The target is a bacterial HicA family toxin from a type II toxin-antitoxin system.

Target sequence: MNPRKETIRLLEAHGFLLARHGGNHDIYFHPETRLTIPVKRHDFDEDDMRYILKEAKIDKNQMGKRKGKK

Starting antibody Fv, numbered sequentially along each chain: VH: QVKLVESGGGVVQPGRSLRLSCEASGFTSSDDYMHWVRQAPGKGLEWVAVINTRNGEIYYADSVKGRFTISRDNSKNTVFMQMDSLRAEDTAVYYCHRMTDEGDDTFLYWGQGTLVTVSS VL: DIQMTQSPSTLSASVGDRVTITCRASQFIIDDLAWYQQKPGKAPKLLIYKADSLESGVPSRFSGSGSETHFTLTISSLQPDDVATYYCQEYLSLLWTFGQGTKVEIK

In silico complex, binder last:
């Protein structure tokens, strides 16, 4: 799993839009909640992912960890 | 030579309308945000609205939402703000303020301001 | 929305004094912070961008520092020409927020 790619996927799935490119961060913005989330471009790990999803108020269960039923 | 020029200010009675313009020149960036910022007499700076001049996304401050409308004419490098149902508390100098992103840099530009006075 | 809390509201100092103004953000804004000087009847003038970068033509007695949520503007030796109101601004978000201003006076 690429933590940065998954974080961006979850942000976009929850209505965040890429608003602009900052220096070392991409800036995501949610039009309804008005939350602003900076996402760094480099040295992004799972701790960064957990922090961002918490700040964005996204449920941990959507971090790609699903058990299939059968 | 980057330049922003605001126009359209004046004196109007409450309930009337005005249309402000911000004409930009000297910009070479295609991915810009234009903001309106206002300052009431003796008060601080208050953000009013933003438009992304490339994709047309628009956001308003709660104090003006439903009364003010931003629009653009990219062929003239101009952004407009239609101000309807004006109130005394809208009296302010209105600045256009432009942000551009170029690589890792962000540039901040101000116009000179245009005065709007709403009084009986 | 990001909240910008500026302090003090008014500052009175003597010529030659070191003056420090602070600005705190309600969330991480990296270093996307600007400082402005405004004199009565004039448009705001940019002093500092990116928290610590001095705008061209601004006297070197002005400096900015800080990152993340805590920022300062410092005037190393206050001059009469520095009597003005100073504002911080975050520009991380699209919904810009300004500090409420600090009026600097000579006593």
């Amino acid at each position: 799993m690429n933590p940065r790619k998954e974080t961006i996927r979850l942000l976009e799935a929850h209505g965040f839009l890429l608003a602009r490119h900052g220096g070392n961060h991409d800036i995501y913005f949610h039009p309804e909640t008005r939350l602003t989330i900076p996402v760094k471009r480099h040295d992004f790990d799972e701790d960064d992912m957990r922090y961002i999803l918490k700040e964005a108020k996204i449920d941990k269960n959507q971090m790609g960890k699903r058990k299939g039923k059968k | 030579q980057v330049k922003l020029v605001e126009s359209g200010g004046g004196v109007v009675q409450p309930g009337r309308s005005l249309r402000l313009s911000c004409e930009a020149s000297g910009f070479t960036s295609s991915d810009d945000y234009m903001h309106w910022v206002r300052q009431a007499p003796g008060k601080g700076l208050e953000w009013v609205a933003v438009i992304n001049t490339r994709n047309g996304e628009i956001y308003y401050a709660d104090s003006v939402k439903g009364r003010f409308t931003i629009s653009r004419d990219n062929s003239k490098n101009t952004v407009f703000m239609q101000m309807d149902s004006l109130r005394a508390e809208d009296t302010a100098v209105y600045y256009c303020h432009r942000m551009t992103d170029e690589g890792d840099d962000t540039f901040l530009y101000w116009g000179q301001g245009t005065l709007v006075t709403v009084s009986s | 929305d990001i909240q910008m809390t500026q302090s003090p509201s008014t500052l009175s100092a003597s010529v030659g004094d070191r003056v420090t103004i602070t600005c705190r953000a309600s969330q991480f804004i990296i270093d996307d912070l600007a400082w402005y000087q405004q004199k009565p009847g004039k448009a705001p003038k940019l002093l500092i961008y990116k928290a610590d970068s001095l705008e061209s033509g601004v006297p070197s007695r002005f400096s900015g520092s800080g990152s993340e949520t805590h920022f300062t503007l410092t005037i190393s030796s206050l001059q009469p020409d520095d009597v003005a109101t100073y504002y911080c601004q975050e520009y991380l978000s699209l919904l810009w927020t300004f500090g409420q201003g600090t009026k600097v006076e000579i006593k």

All structures and binding effects described here are predicted by computation, and none is measured.

## Variant 1

The changes are heavy-chain D101Q and light-chain I30F and L92W. In the template, which is the best design so far, D101 forms a salt bridge with target R20 and I30 rests against target H25. L92 lies against target I27, T36 and P38, and its backbone hydrogen-bonds to R20.

Making these changes within the binding region strongly disfavors predicted binding, and the template stays. No reliable bound arrangement emerges. Losing a charge beside R20 and crowding two aromatic rings into aliphatic sites are both plausible causes.

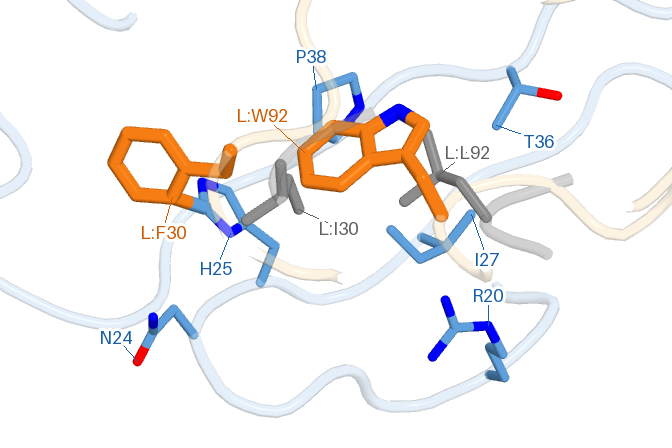
Light-chain L92W and I30F with target R20, N24, H25, I27, T36 and P38, with old side chains gray, new ones orange and target residues blue. Dashes in these pictures mark polar contacts in a single prediction; the text counts only contacts that most of the models share.

## Variant 2

Heavy-chain Y59R is combined with light-chain D32A and L94Q. Y59 lies against target F29 and P31, D32 forms another salt bridge with target R20, and L94 touches target A19.

Predicted binding deteriorates sharply after these changes, and they are dropped. The complex is too uncertain to read contacts from. Alanine cannot pair with R20, and the other two changes put polar groups against nonpolar surface, so any of the three may contribute.

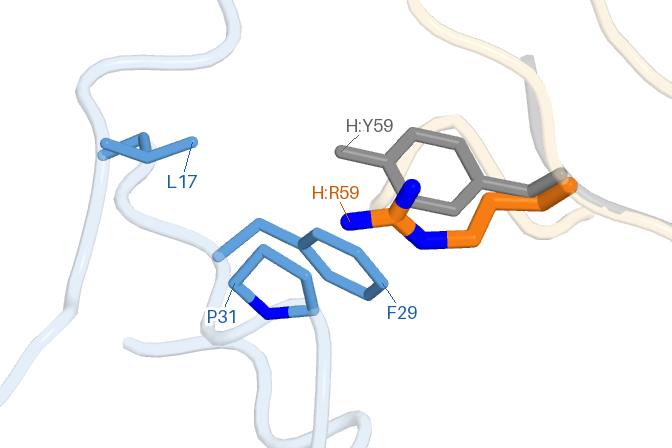
Heavy-chain Y59R, laid onto the template's pose, with target L17, F29 and P31.

## Variant 3

This variant carries heavy-chain Y33Q and Y59K with light-chain F28L and L94Y. Y33 hydrogen-bonds to the backbone of target A19, and Y59 covers target F29 and P31. F28 sits against target P38, and L94 against A19.

In this model, the changes appear to leave the binder much worse at binding the target, so the template is kept. The binder has no dependable placement. Aromatic rings often stack well against proline, and removing those beside P31 and P38 may be costly, though no single change is isolated.

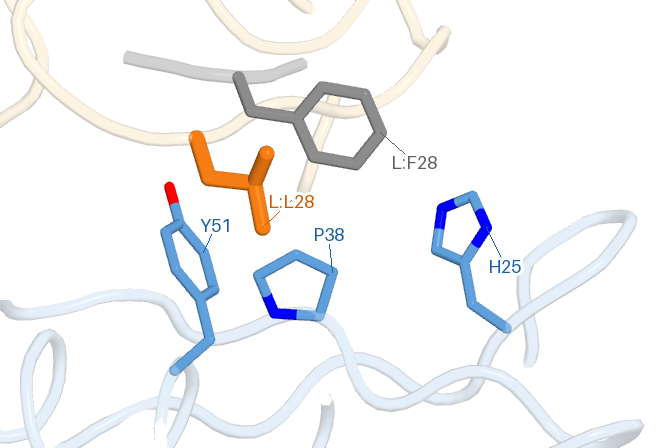
Light-chain F28L with target H25, P38 and Y51.

## Variant 4

Heavy-chain D31E lengthens an acidic side chain in CDR-H1 that has no consistent target contact.

The change has a roughly neutral influence on predicted binding and is not adopted. E31 only grazes target R20 and H21, apparently too loosely to matter. Elsewhere, heavy-chain K65 comes near the similarly charged target R34, while heavy-chain Y59 loses target P31 and light-chain L94 loses target A19.

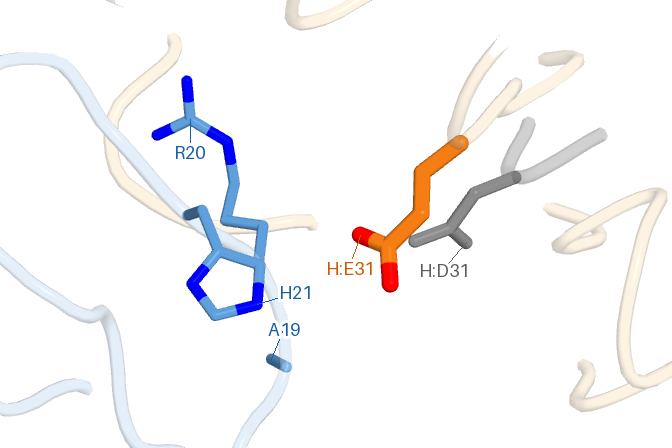
Heavy-chain D31E with target A19, R20 and H21.

## Variant 5

Heavy-chain M99W joins light-chain F28W, L94Y and L95V. M99 lies against target R20, F28 against target P38 and L94 against target A19. L95 contacts target F29 and R34.

Modelled binding falls steeply, and the template stands. No trustworthy complex is obtained. Three side chains grow and one shrinks, which may spoil the fit of the two surfaces.

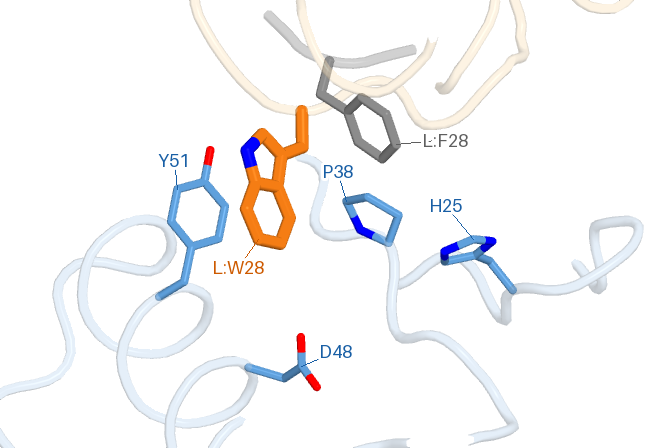
Light-chain F28W with target H25, P38, D48 and Y51.

## Variant 6

Light-chain Q27L replaces a CDR-L1 glutamine that hydrogen-bonds to the backbone of target T36.

The change appears to leave the binder worse at binding in the model, and it is discarded. L27 only brushes target T36 and E55. A leucine side chain cannot hydrogen-bond, so the likely cost is an exposed backbone group on the target losing its partner, with little packing in return.

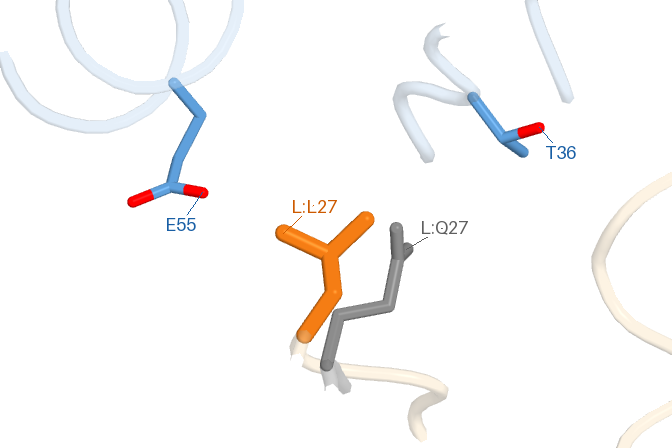
Light-chain Q27L with target T36 and E55.

## Variant 7

The light chain receives Q27N, Y91F and S93Y. Q27 bonds to the backbone of target T36, Y91 hydrogen-bonds through its own backbone to target R20, and S93 sits against T36.

Together these changes strongly disfavor predicted binding, and none is kept. The bound position is unresolved. Asparagine keeps the amide but may be too short to reach T36, and tyrosine may overfill the space at 93. Y91F could in principle retain its backbone bond.

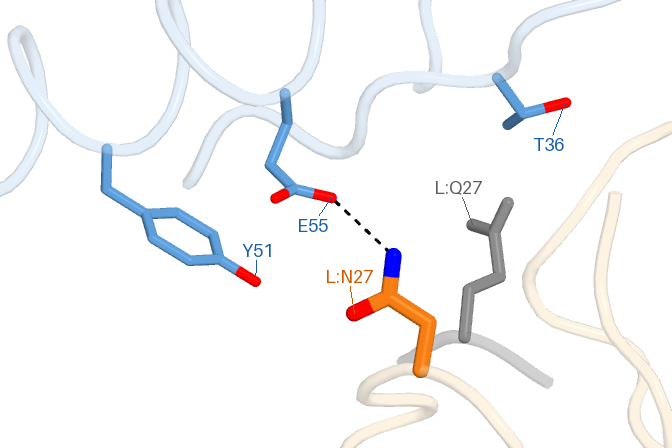
Light-chain Q27N with target T36, Y51 and E55.

## Variant 8

Light-chain I30V removes one carbon from the CDR-L1 residue resting against target H25.

Predicted binding improves, and this variant becomes the template. V30 keeps H25 and also contacts target P38. A smaller, still hydrophobic side chain may let the loop settle closer to the target. That would fit the result for I30F, although that change came with two others.

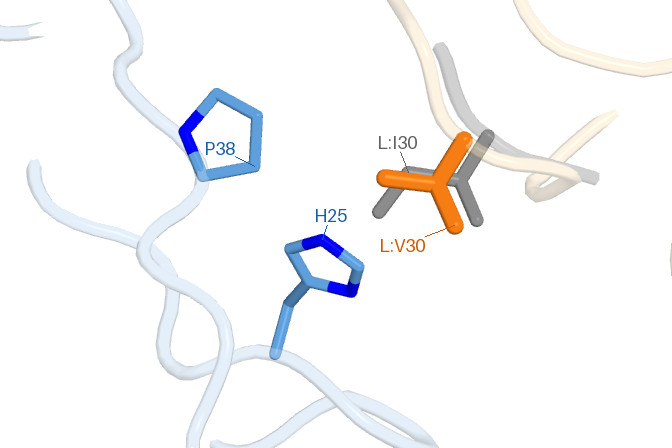
Light-chain I30V with target H25 and P38.

## Variant 9

Light-chain L94I moves the branch point of a CDR-L3 side chain that touches target A19 and F29 in the new template.

In this model, the binder appears no better or worse at binding, so the template is unchanged. I94 keeps F29 but loses A19. The two residues match in size and hydrophobicity, which probably explains the tolerance.

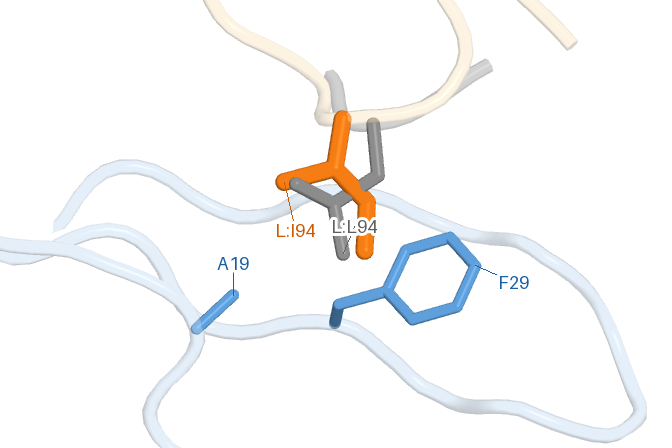
Light-chain L94I with target A19 and F29.

## Variant 10

Heavy-chain M99Q puts a polar amide in place of the CDR-H3 methionine lying against target R20.

The influence on predicted binding is about neutral, and the change is not taken up. Q99 makes only glancing contact with R20. Heavy-chain D104 gains a salt bridge with target R41, while heavy-chain Y59 loses target P31 and light-chain L94 loses target F29. These shifts may cancel, or the methionine may simply contribute little.

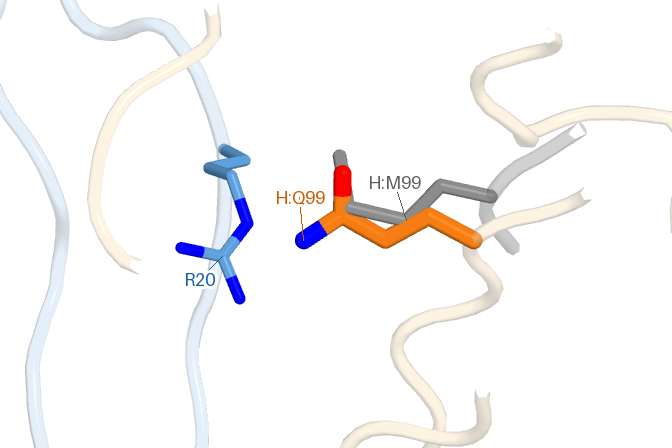
Heavy-chain M99Q with target R20.

## Variant 11

Heavy-chain R54K exchanges one basic residue for another at a CDR-H2 position with no stable target contact.

Computed binding remains comparable, and the template is retained. K54 also makes no lasting contact and keeps the same charge, so the target probably sees little difference.

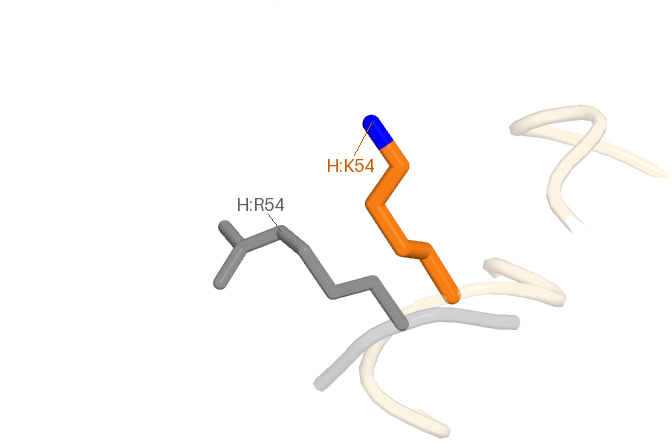
Heavy-chain R54K, with no target residue near enough to draw.

## Variant 12

Heavy-chain D31E, I58T and M99Q are combined with light-chain L94I. D31 and I58 have no consistent target contact, M99 lies against target R20, and L94 touches target A19 and F29.

The combination appears to leave the binder better at binding in the model, and all four changes enter the template. E31 and T58 form no steady contacts, Q99 skims R20, and I94 holds F29. The gains lie elsewhere. The backbone of heavy-chain Y60 hydrogen-bonds to target R34, heavy-chain D104 pairs with target R41, and light-chain S93 hydrogen-bonds to target T36.

A small reseating of the binder could explain this. Three of the changes are neutral alone, but I58T is never tried by itself, so its effect cannot be separated from a joint one.

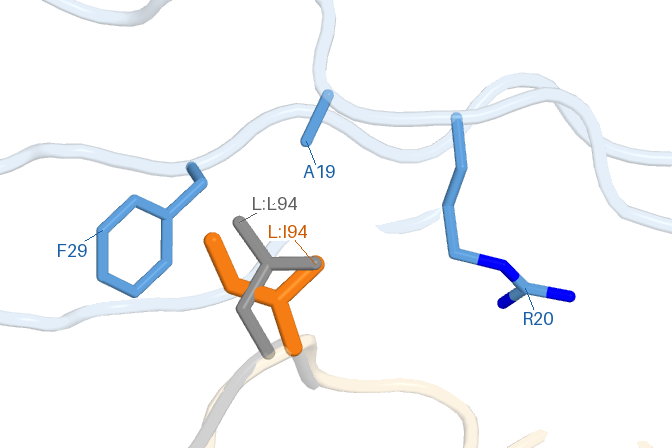
Light-chain L94I with target A19, R20 and F29.

## Variant 13

The changes are heavy-chain Y33E and Y59R with light-chain L92N and L95G. Y33 touches target A19 and bonds to its backbone, and Y59 covers target F29 and P31. L92 contacts target I27, T36 and P38 and makes its backbone bond to target R20. L95 lies against F29 and target R34.

This set heavily disfavors predicted binding and is dropped. No credible docking results. All four changes remove nonpolar surface, probably stripping away much of the cover over the target's strands.

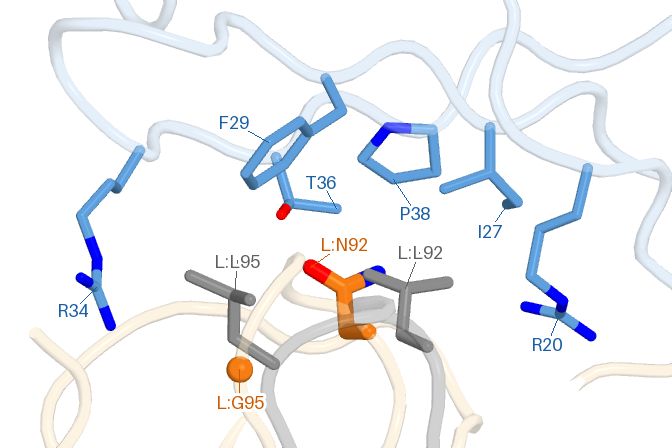
Light-chain L92N and L95G, laid onto the template's pose, with target R20, I27, F29, R34, T36 and P38.

## Variant 14

Heavy-chain E57S and D104R accompany light-chain D32N. E57 grazes target L17, D104 touches target G23 and forms a salt bridge with target R41, and D32 pairs with target R20.

Predicted binding stays about level, and the template carries on. S57 and R104 make no steady contact, while N32 hydrogen-bonds to R20. Unless the changes offset one another, the R41 bridge seems dispensable, and a neutral partner of aspartate's size can serve R20 at position 32.

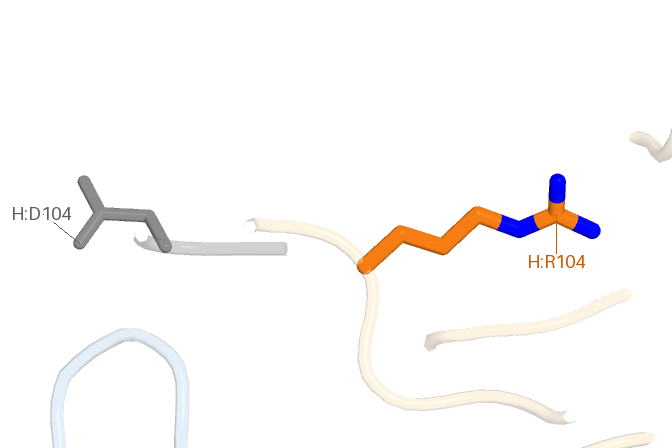
Heavy-chain D104R, with the old binder laid onto the new pose and no target residue near enough to draw.

## Variant 15

The light chain receives D32W, L92E and S93Q. D32 forms its salt bridge with target R20. L92 bonds to R20 through its backbone and lies against target I27, T36 and P38, while S93 touches and hydrogen-bonds to T36.

In this model, the binder appears far worse at binding, and the template stays. Its position on the target is uncertain. Tryptophan may crowd R20, glutamate brings charge to a largely nonpolar patch, and glutamine may be too long beside T36.

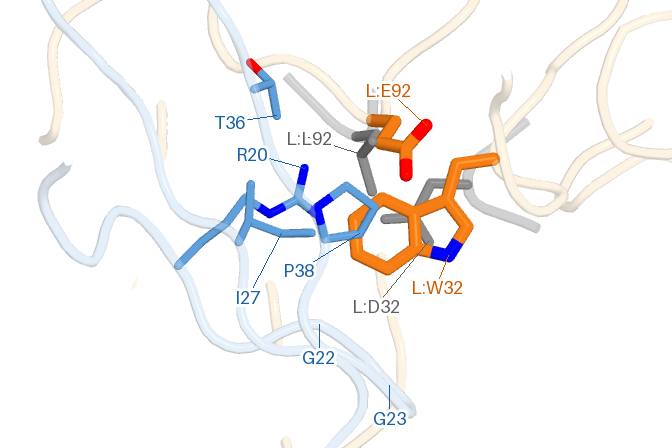
Light-chain L92E and D32W with target R20, G22, G23, I27, T36 and P38.

## Variant 16

Heavy-chain E57A and T100V are combined with light-chain W96T. E57 only brushes target L17, and neither T100 nor W96 has a stable target contact.

These changes favor predicted binding, and the variant becomes the template. None of the new residues touches the target consistently, and heavy-chain Y33 loses its packing against target A19 while keeping the hydrogen bond. The contacts do not explain the gain, though an indirect effect on loop shape is possible.

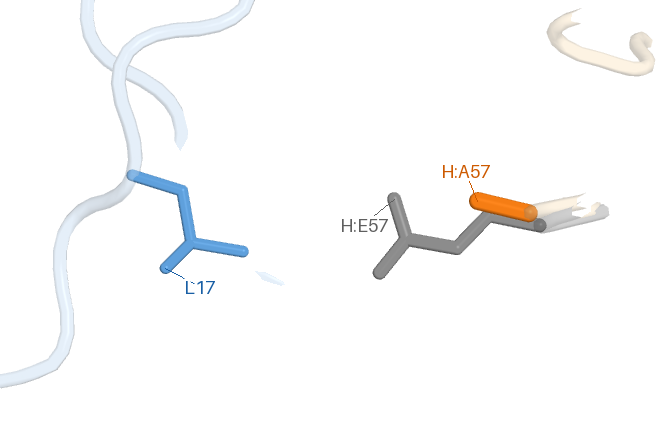
Heavy-chain E57A with target L17.

## What the target wants

Variant 16 is the best design overall, with a confidently modelled interface and far better predicted binding than the start. It carries heavy-chain D31E, E57A, I58T, M99Q and T100V, and light-chain I30V, L94I and W96T.

Final sequence: VH: QVKLVESGGGVVQPGRSLRLSCEASGFTSSEDYMHWVRQAPGKGLEWVAVINTRNGATYYADSVKGRFTISRDNSKNTVFMQMDSLRAEDTAVYYCHRQVDEGDDTFLYWGQGTLVTVSS VL: DIQMTQSPSTLSASVGDRVTITCRASQFIVDDLAWYQQKPGKAPKLLIYKADSLESGVPSRFSGSGSETHFTLTISSLQPDDVATYYCQEYLSILTTFGQGTKVEIK

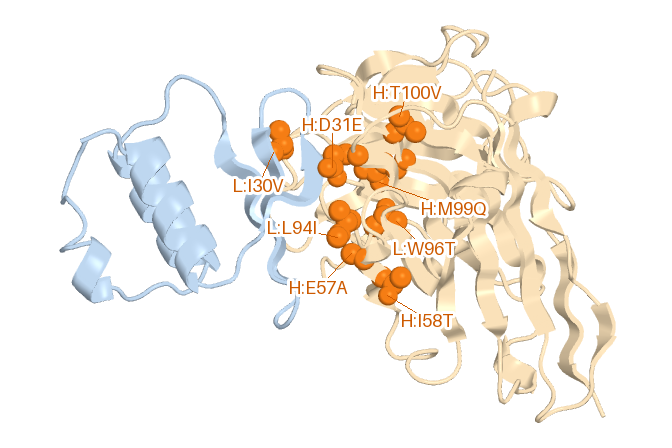
The final complex, with the target pale blue, the binder pale orange and side chains that differ from the start as orange spheres.

The predictions favor surrounding target R20 with acidic and polar partners. Heavy-chain D101 and light-chain D32 supply salt bridges, while heavy-chain T106 and the backbones of light-chain Y91 and L92 supply hydrogen bonds. Asparagine appears acceptable at light-chain 32, as does glutamine at nearby heavy-chain 99.

They also favor closely fitting nonpolar cover over the target's strands. On the light chain, that means L92 over target I27, T36 and P38, F28 against P38, and a small valine at 30 between target H25 and P38. Target F29 is met by leucine or isoleucine at light-chain 94, light-chain L95 and heavy-chain Y59.

Around this patch, the favored designs keep side chains that can hydrogen-bond: light-chain Q27 and S93 at target T36, and heavy-chain Y33 at target A19. Target R34 pairs with light-chain D1 and the backbone of heavy-chain Y60. The bridge from heavy-chain D104 to target R41 looks optional.

The clearest single change to avoid is leucine at light-chain 27. The predictions also disfavor larger aromatics at light-chain 28, 30, 32 and 92 to 94, basic residues at heavy-chain 59, and polar side chains at light-chain 92, though these are only tried in groups. The predicted gains come from conservative changes at the interface and from changes outside direct contact, with the central contacts left in place.